The starting design was a 71-residue minibinder set against a dienelactone hydrolase family protein from Kurthia.

Target sequence: MQLVGFSVGATVAWLCSEHPAVQKVLCFYGSRIRSYTNVIPKVPVQMVFGKNEKAFSPENVRIGLNEYTLVTFEIVEGAHGFANLYNQMYREQTTKRVLQQWFDLK

Starting binder: GVVVIEATLKNGRFTNVSPRDAEDDDDPSPSAVATVDGDTARFVVPPKDDLIVINADEVPDGTTIRVVYRR

In silico complex, binder last:
Amino acid sequence: MQLVGFSVGATVAWLCSEHPAVQKVLCFYGSRIRSYTNVIPKVPVQMVFGKNEKAFSPENVRIGLNEYTLVTFEIVEGAHGFANLYNQMYREQTTKRVLQQWFDLK
Amino acid sequence: GVVVIEATLKNGRFTNVSPRDAEDDDDPSPSAVATVDGDTARFVVPPKDDLIVINADEVPDGTTIRVVYRR
Repeated sequence: MQLVGFSVGATVAWLCSEHPAVQKVLCFYGSRIRSYTNVIPKVPVQMVFGKNEKAFSPENVRIGLNEYTLVTFEIVEGAHGFANLYNQMYREQTTKRVLQQWFDLK
Repeated sequence: GVVVIEATLKNGRFTNVSPRDAEDDDDPSPSAVATVDGDTARFVVPPKDDLIVINADEVPDGTTIRVVYRR
């Protein structure tokens, strides 16, 4: 089972990363992950935030997770919702690149 | 065996738990079965290579997110 989560769905996917049924996880702008940094992932997790998050600093989330070797963390140009196809701030090339990189993970 | 993932949002709502990929993509959508009942989403997950896409609205500060695994 492979999980892709967006916003709150990304936090759900992160919480699932410690379960043996999960094989890999992609988290887009899971703002609440900052409240669950004590989860220990058992599988590869790619985690992506837009630079322009207004309620918190994505860099502080990176610091809270930097000991987890299974976590690949990236901050990209964009706001919350940058990977939502129906959002005016949708960033197609960034989203497609992230998805391709994640599908290529083993 | 079959795994059931149950996610609950205290003071929040799921809007949709469905495939969300580039709809013009050649890759298939996830085949997992998902149901949504306001603050609770359930995923009946086959034990293999299925992809699950999880979407929910942004929720207020103080919302608690809980995940439970069932068989």

The binder's fifth strand paired with a target strand, I52 and I54 making backbone hydrogen bonds to target Q2, V4 and F6. Its first and sixth strands covered the target helix running from V8 to C16, while binder D61 formed salt bridges with target R32 and R34. All structures and binding effects described here were computed, not measured.

The first trial combined D50W, I54L and Y69H. D50 had bonded to the backbone of target Q2, I54 had rested on target G9 and V12, and Y69 had met target L15 and H19. Set against the starting design, the variant was predicted to be probably inferior. No reliable pose emerged to single out a cause.

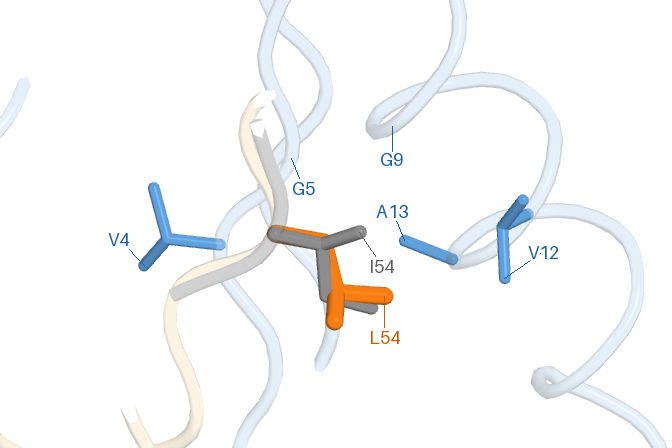
I54L near target V4, G9 and V12, with the old side chain gray, the new orange and target residues blue. Dashes in these pictures mark polar contacts in a single prediction; a bond that most other predictions lack is treated as absent in the text.

I54D alone changed the same strand-pairing isoleucine. Under this variant, predicted interaction was strongly disfavoured. The binder could not be placed with confidence; burying a carboxylate against a nonpolar helix face was probably costly.

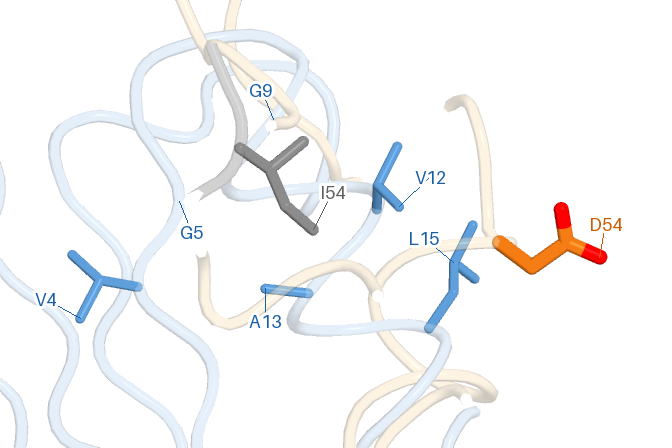
I54D, laid onto the earlier pose, near target V4, G9 and V12.

L51T replaced a fifth-strand leucine lying against target Q2, W102 and F103. When it was introduced, modelled binding improved greatly, and it was kept. Threonine retained both aromatic neighbours and hydrogen-bonded to Q2 as the pose shifted. A small, partly polar side chain apparently suited this mixed surface.

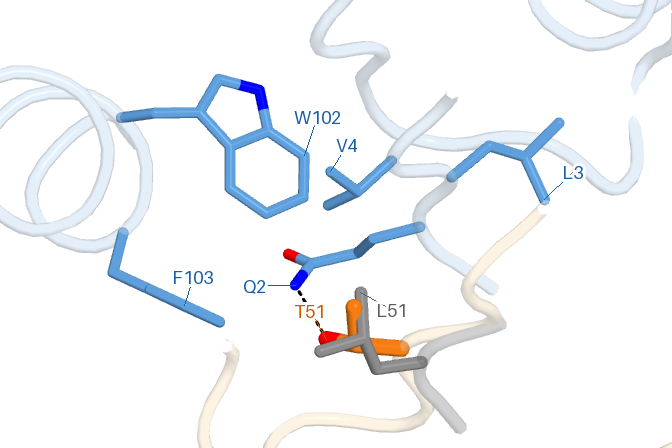
L51T beside target Q2, W102 and F103.

T35E, D50R and Y69F came next. Of the old residues, only D50 now touched the target steadily, at M1 and Q2. Against the best design so far, predicted binding was inferior. In a shifted pose, F69 reached target C16, H19 and V22, R50 lost target M1, and E35 made no lasting contact. The contacts did not explain the decline.

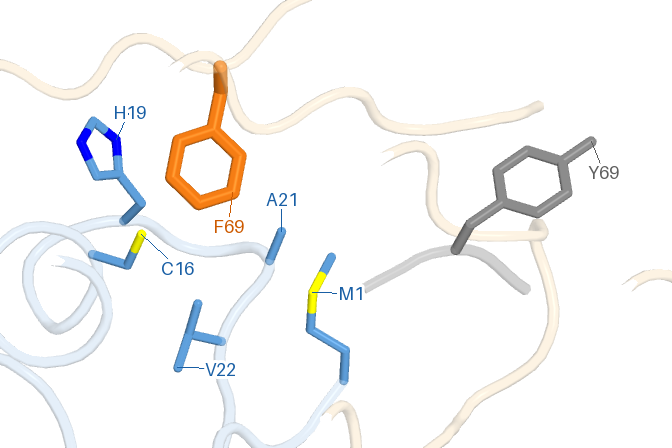
Y69F near target C16, H19 and V22, the old binder laid onto the new pose.

P46M, T51L and I52V altered a loop proline touching target F103, the threonine bonded to target Q2, and an isoleucine on target M1 and L3. Computed interaction was strongly disfavoured. V52 kept its partners, but M46 left F103 and L51 lacked the hydrogen bond. Undoing L51T plausibly contributed.

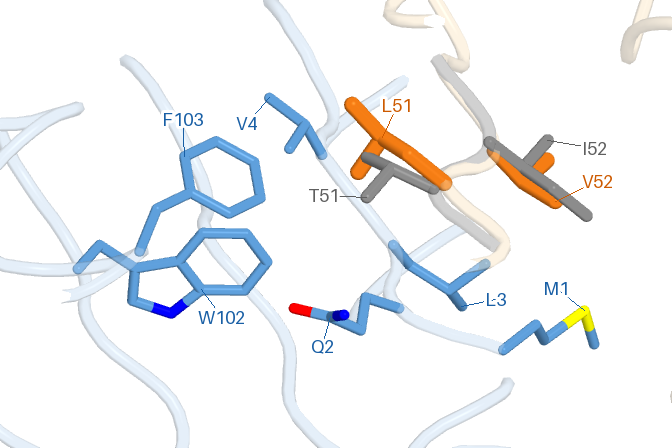
I52V and T51L beside target Q2, L3, W102 and F103.

Y69F was then paired with P19V. P19, on the second strand, had touched target M1, C16 and H19, while Y69 had no stable partner. Predicted binding improved, and both mutations were carried forward. The pose shifted, V19 left the interface, and F69 took over those partners along with target A21 and V22. Removing the proline may have made room for the ring, though neither mutation was tested alone.

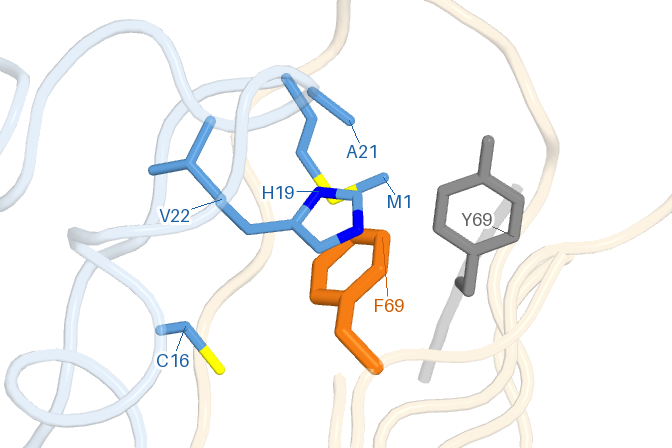
Y69F near target M1, C16, H19, A21 and V22, the old binder laid onto the new pose.

F69R exchanged the ring on that patch for arginine. Compared with the best design so far, its modelled binding was far inferior. Arginine found a salt bridge to target E18 and a hydrogen bond to the target L15 backbone, which seemingly could not repay the lost nonpolar packing.

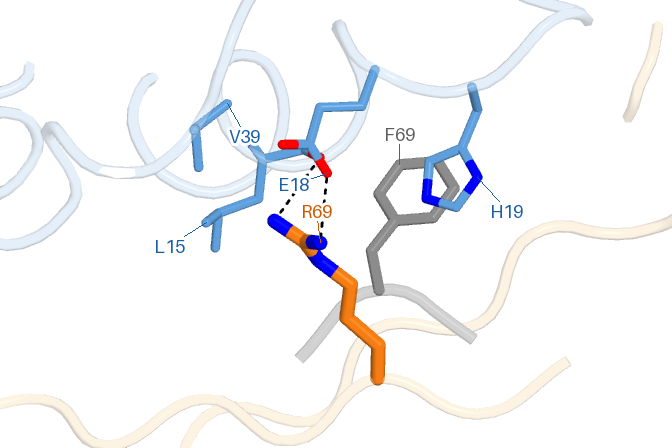
F69R near target L15, E18 and H19, the old binder laid onto the new pose.

E58Q neutralised a loop glutamate that touched target S7 and hydrogen-bonded to target H80. Interaction was predicted to be disfavoured. Glutamine held neither partner, and in the shifted pose binder D61 lost its salt bridge to target R34. The carboxylate may have helped position this loop.

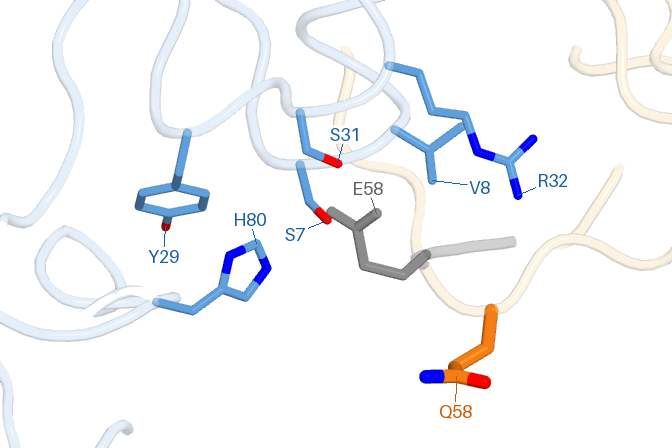
E58Q near target S7, R32 and H80.

P46I changed the loop proline, by now without a regular target contact. Computed binding declined sharply. Isoleucine reached target F103, but the binder moved and its T51 lost target Q2 and W102. The new contact seemed to come at the expense of better ones.

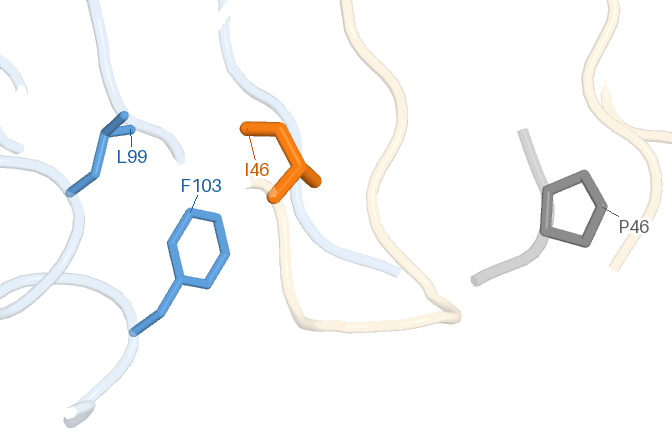
P46I near target L99 and F103, the old binder laid onto the new pose.

V67H replaced a sixth-strand valine seated on target V12 and L15. Its predicted binding was inferior to that of the best design so far. Histidine made no lasting contact, probably being too polar and bulky for this aliphatic surface.

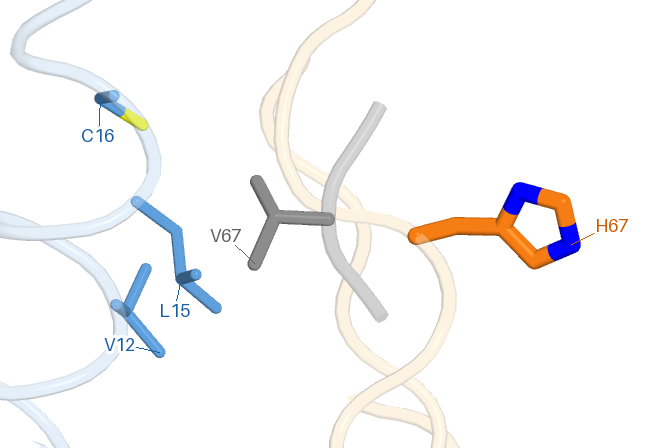
V67H beside target V12, L15 and C16.

V53F, A56V and E58N changed residues touching, respectively, target F6, V8, and the S7 and H80 pair. Modelled interaction was essentially unaffected, and the set was not kept. F53 added target V4, V56 added target G9 while keeping its backbone bond to V8, and N58 disengaged. Extra packing may have offset the loss in the loop.

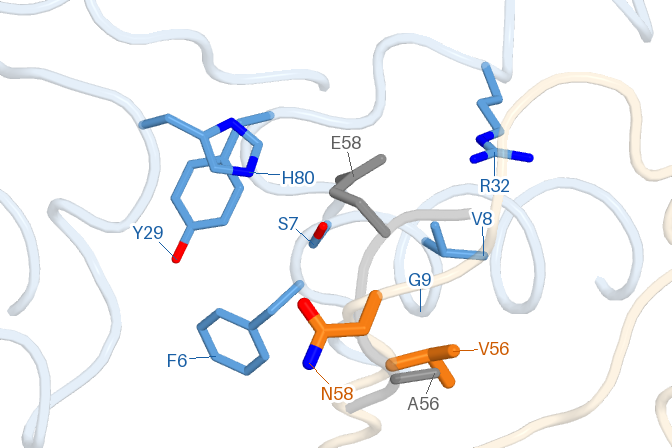
A56V and E58N near target S7, V8, G9 and H80.

I5Y and T64E replaced a first-strand isoleucine on target L3 and C16 and a threonine that grazed target Y36. Predicted binding fell steeply. No dependable pose resulted; crowding by tyrosine was a plausible cause, but could not be separated from the added charge.

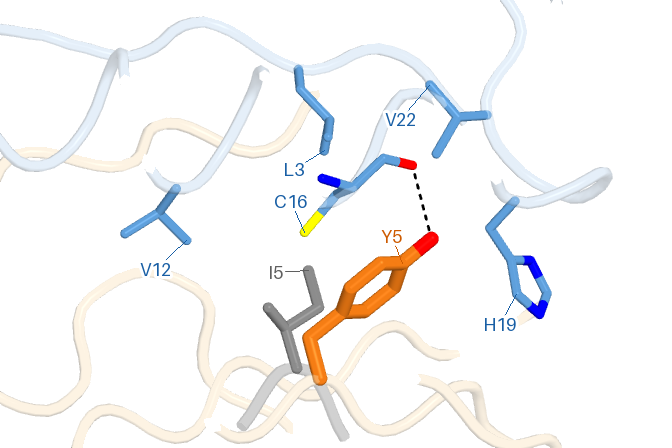
I5Y near target L3, V12 and C16.

T51Q, D61W and I65E followed. T51 had engaged target Q2 and W102, D61 had paired with target R34, and I65 had lain among target T11, L15, R32 and Y36. The variant was computed to be far inferior, and its placement was uncertain. A longer residue at 51, a lost salt bridge or a buried charge could each have been responsible.

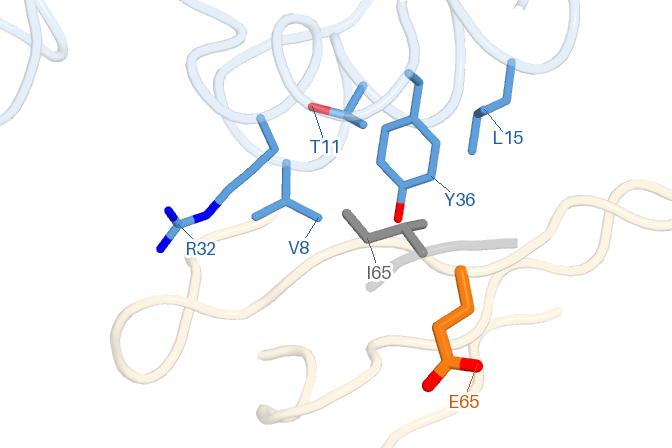
I65E among target T11, L15, R32 and Y36.

S31N, D49V and D50R all lay in binder loops. S31 had no regular partner, D49 had hydrogen-bonded to target M1, Q2 and Q23, and D50 to the target Q2 backbone. Predicted interaction was favoured, and all three were kept. N31 stayed out of contact, V49 only brushed M1, and R50 preserved the backbone bond, so the contacts left the gain unexplained.

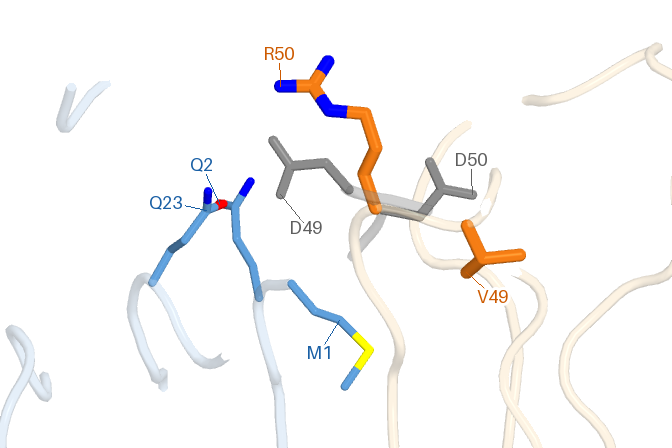
D50R and D49V near target M1, Q2 and Q23.

N55D and V68T altered a fifth-strand residue on target F6 and a sixth-strand valine with no persistent contact. Modelled binding held steady, and neither was adopted. D55 still met F6 and T68 remained free, suggesting some tolerance at both positions.

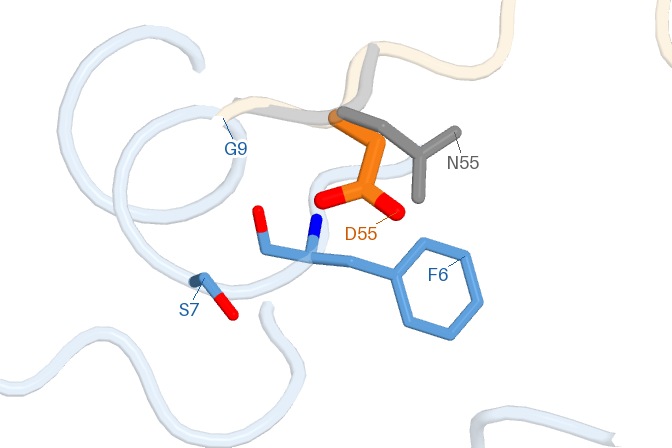
N55D beside target F6, S7 and G9.

A56Y changed the fifth-strand alanine that touched target V8 and bonded to its backbone. Against the best design so far, predicted binding was far inferior. Tyrosine spread over target V8, G9 and V12, but the backbone bond disappeared. Since valine had preserved that bond, the much larger ring probably pushed the chains apart.

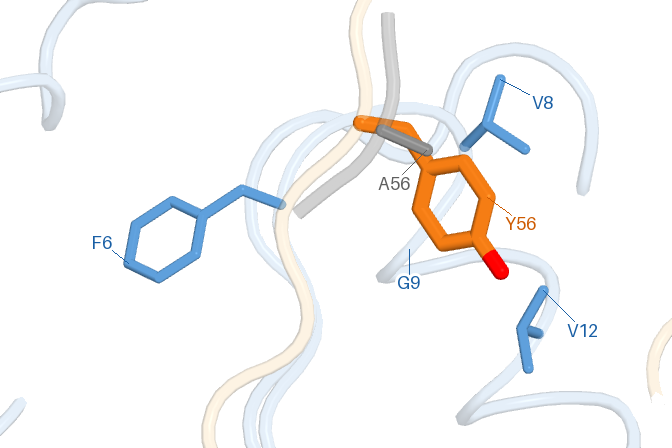
A56Y near target V8, G9 and V12.

R50D and I65L changed the residue bonded to the target Q2 backbone and the isoleucine on target T11, L15, R32 and Y36. Computed interaction was about the same, and the pair was dropped. D50 added a hydrogen bond to Q2, while L65 traded R32 for target V12. Position 50 apparently accepted either charge, and position 65 a similar aliphatic residue.

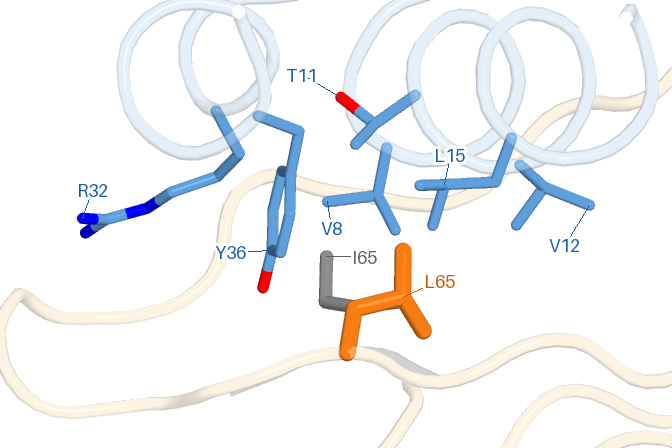
I65L among target T11, V12, L15, R32 and Y36.

V53I and F69L replaced the valine on target F6 and the ring on the patch around target C16 and H19. When they were introduced, predicted binding held steady, and neither was retained. I53 added target V4, whereas L69 kept only C16 and H19. Either leucine sufficed or the two changes cancelled.

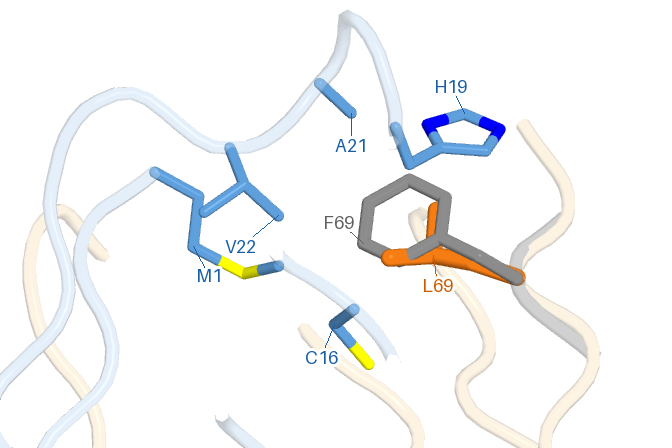
F69L near target M1, C16, H19, A21 and V22.

The best design overall carried P19V, S31N, D49V, D50R, L51T and Y69F, and was predicted to bind far better than the start, with a confidently modelled interface.

Final binder: GVVVIEATLKNGRFTNVSVRDAEDDDDPSPNAVATVDGDTARFVVPPKVRTIVINADEVPDGTTIRVVFRR

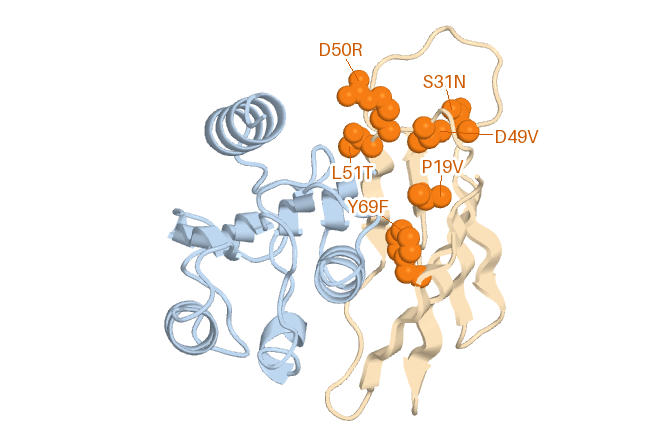
The final complex, with the target pale blue, the binder pale orange and side chains differing from the start as orange spheres.

The predictions favoured a binder that paired its backbone with target Q2 through V8, using positions 50, 52, 54 and 56. Along this stretch they preferred threonine at 51, isoleucine at 54 and a small residue at 56. Beside it, they favoured aliphatic side chains at binder positions 5, 65 and 67 over the target helix, and a nonpolar residue at 69, phenylalanine or possibly leucine. Acidic residues fitted in the binder loop, with E58 facing target H80 and D61 facing target R34.

The clearest things to avoid in the binder were aspartate at 54, arginine at 69, tyrosine at 56, histidine at 67 and isoleucine in place of P46. Added contacts brought no predicted benefit when they cost a backbone bond in the paired strand or dislodged T51.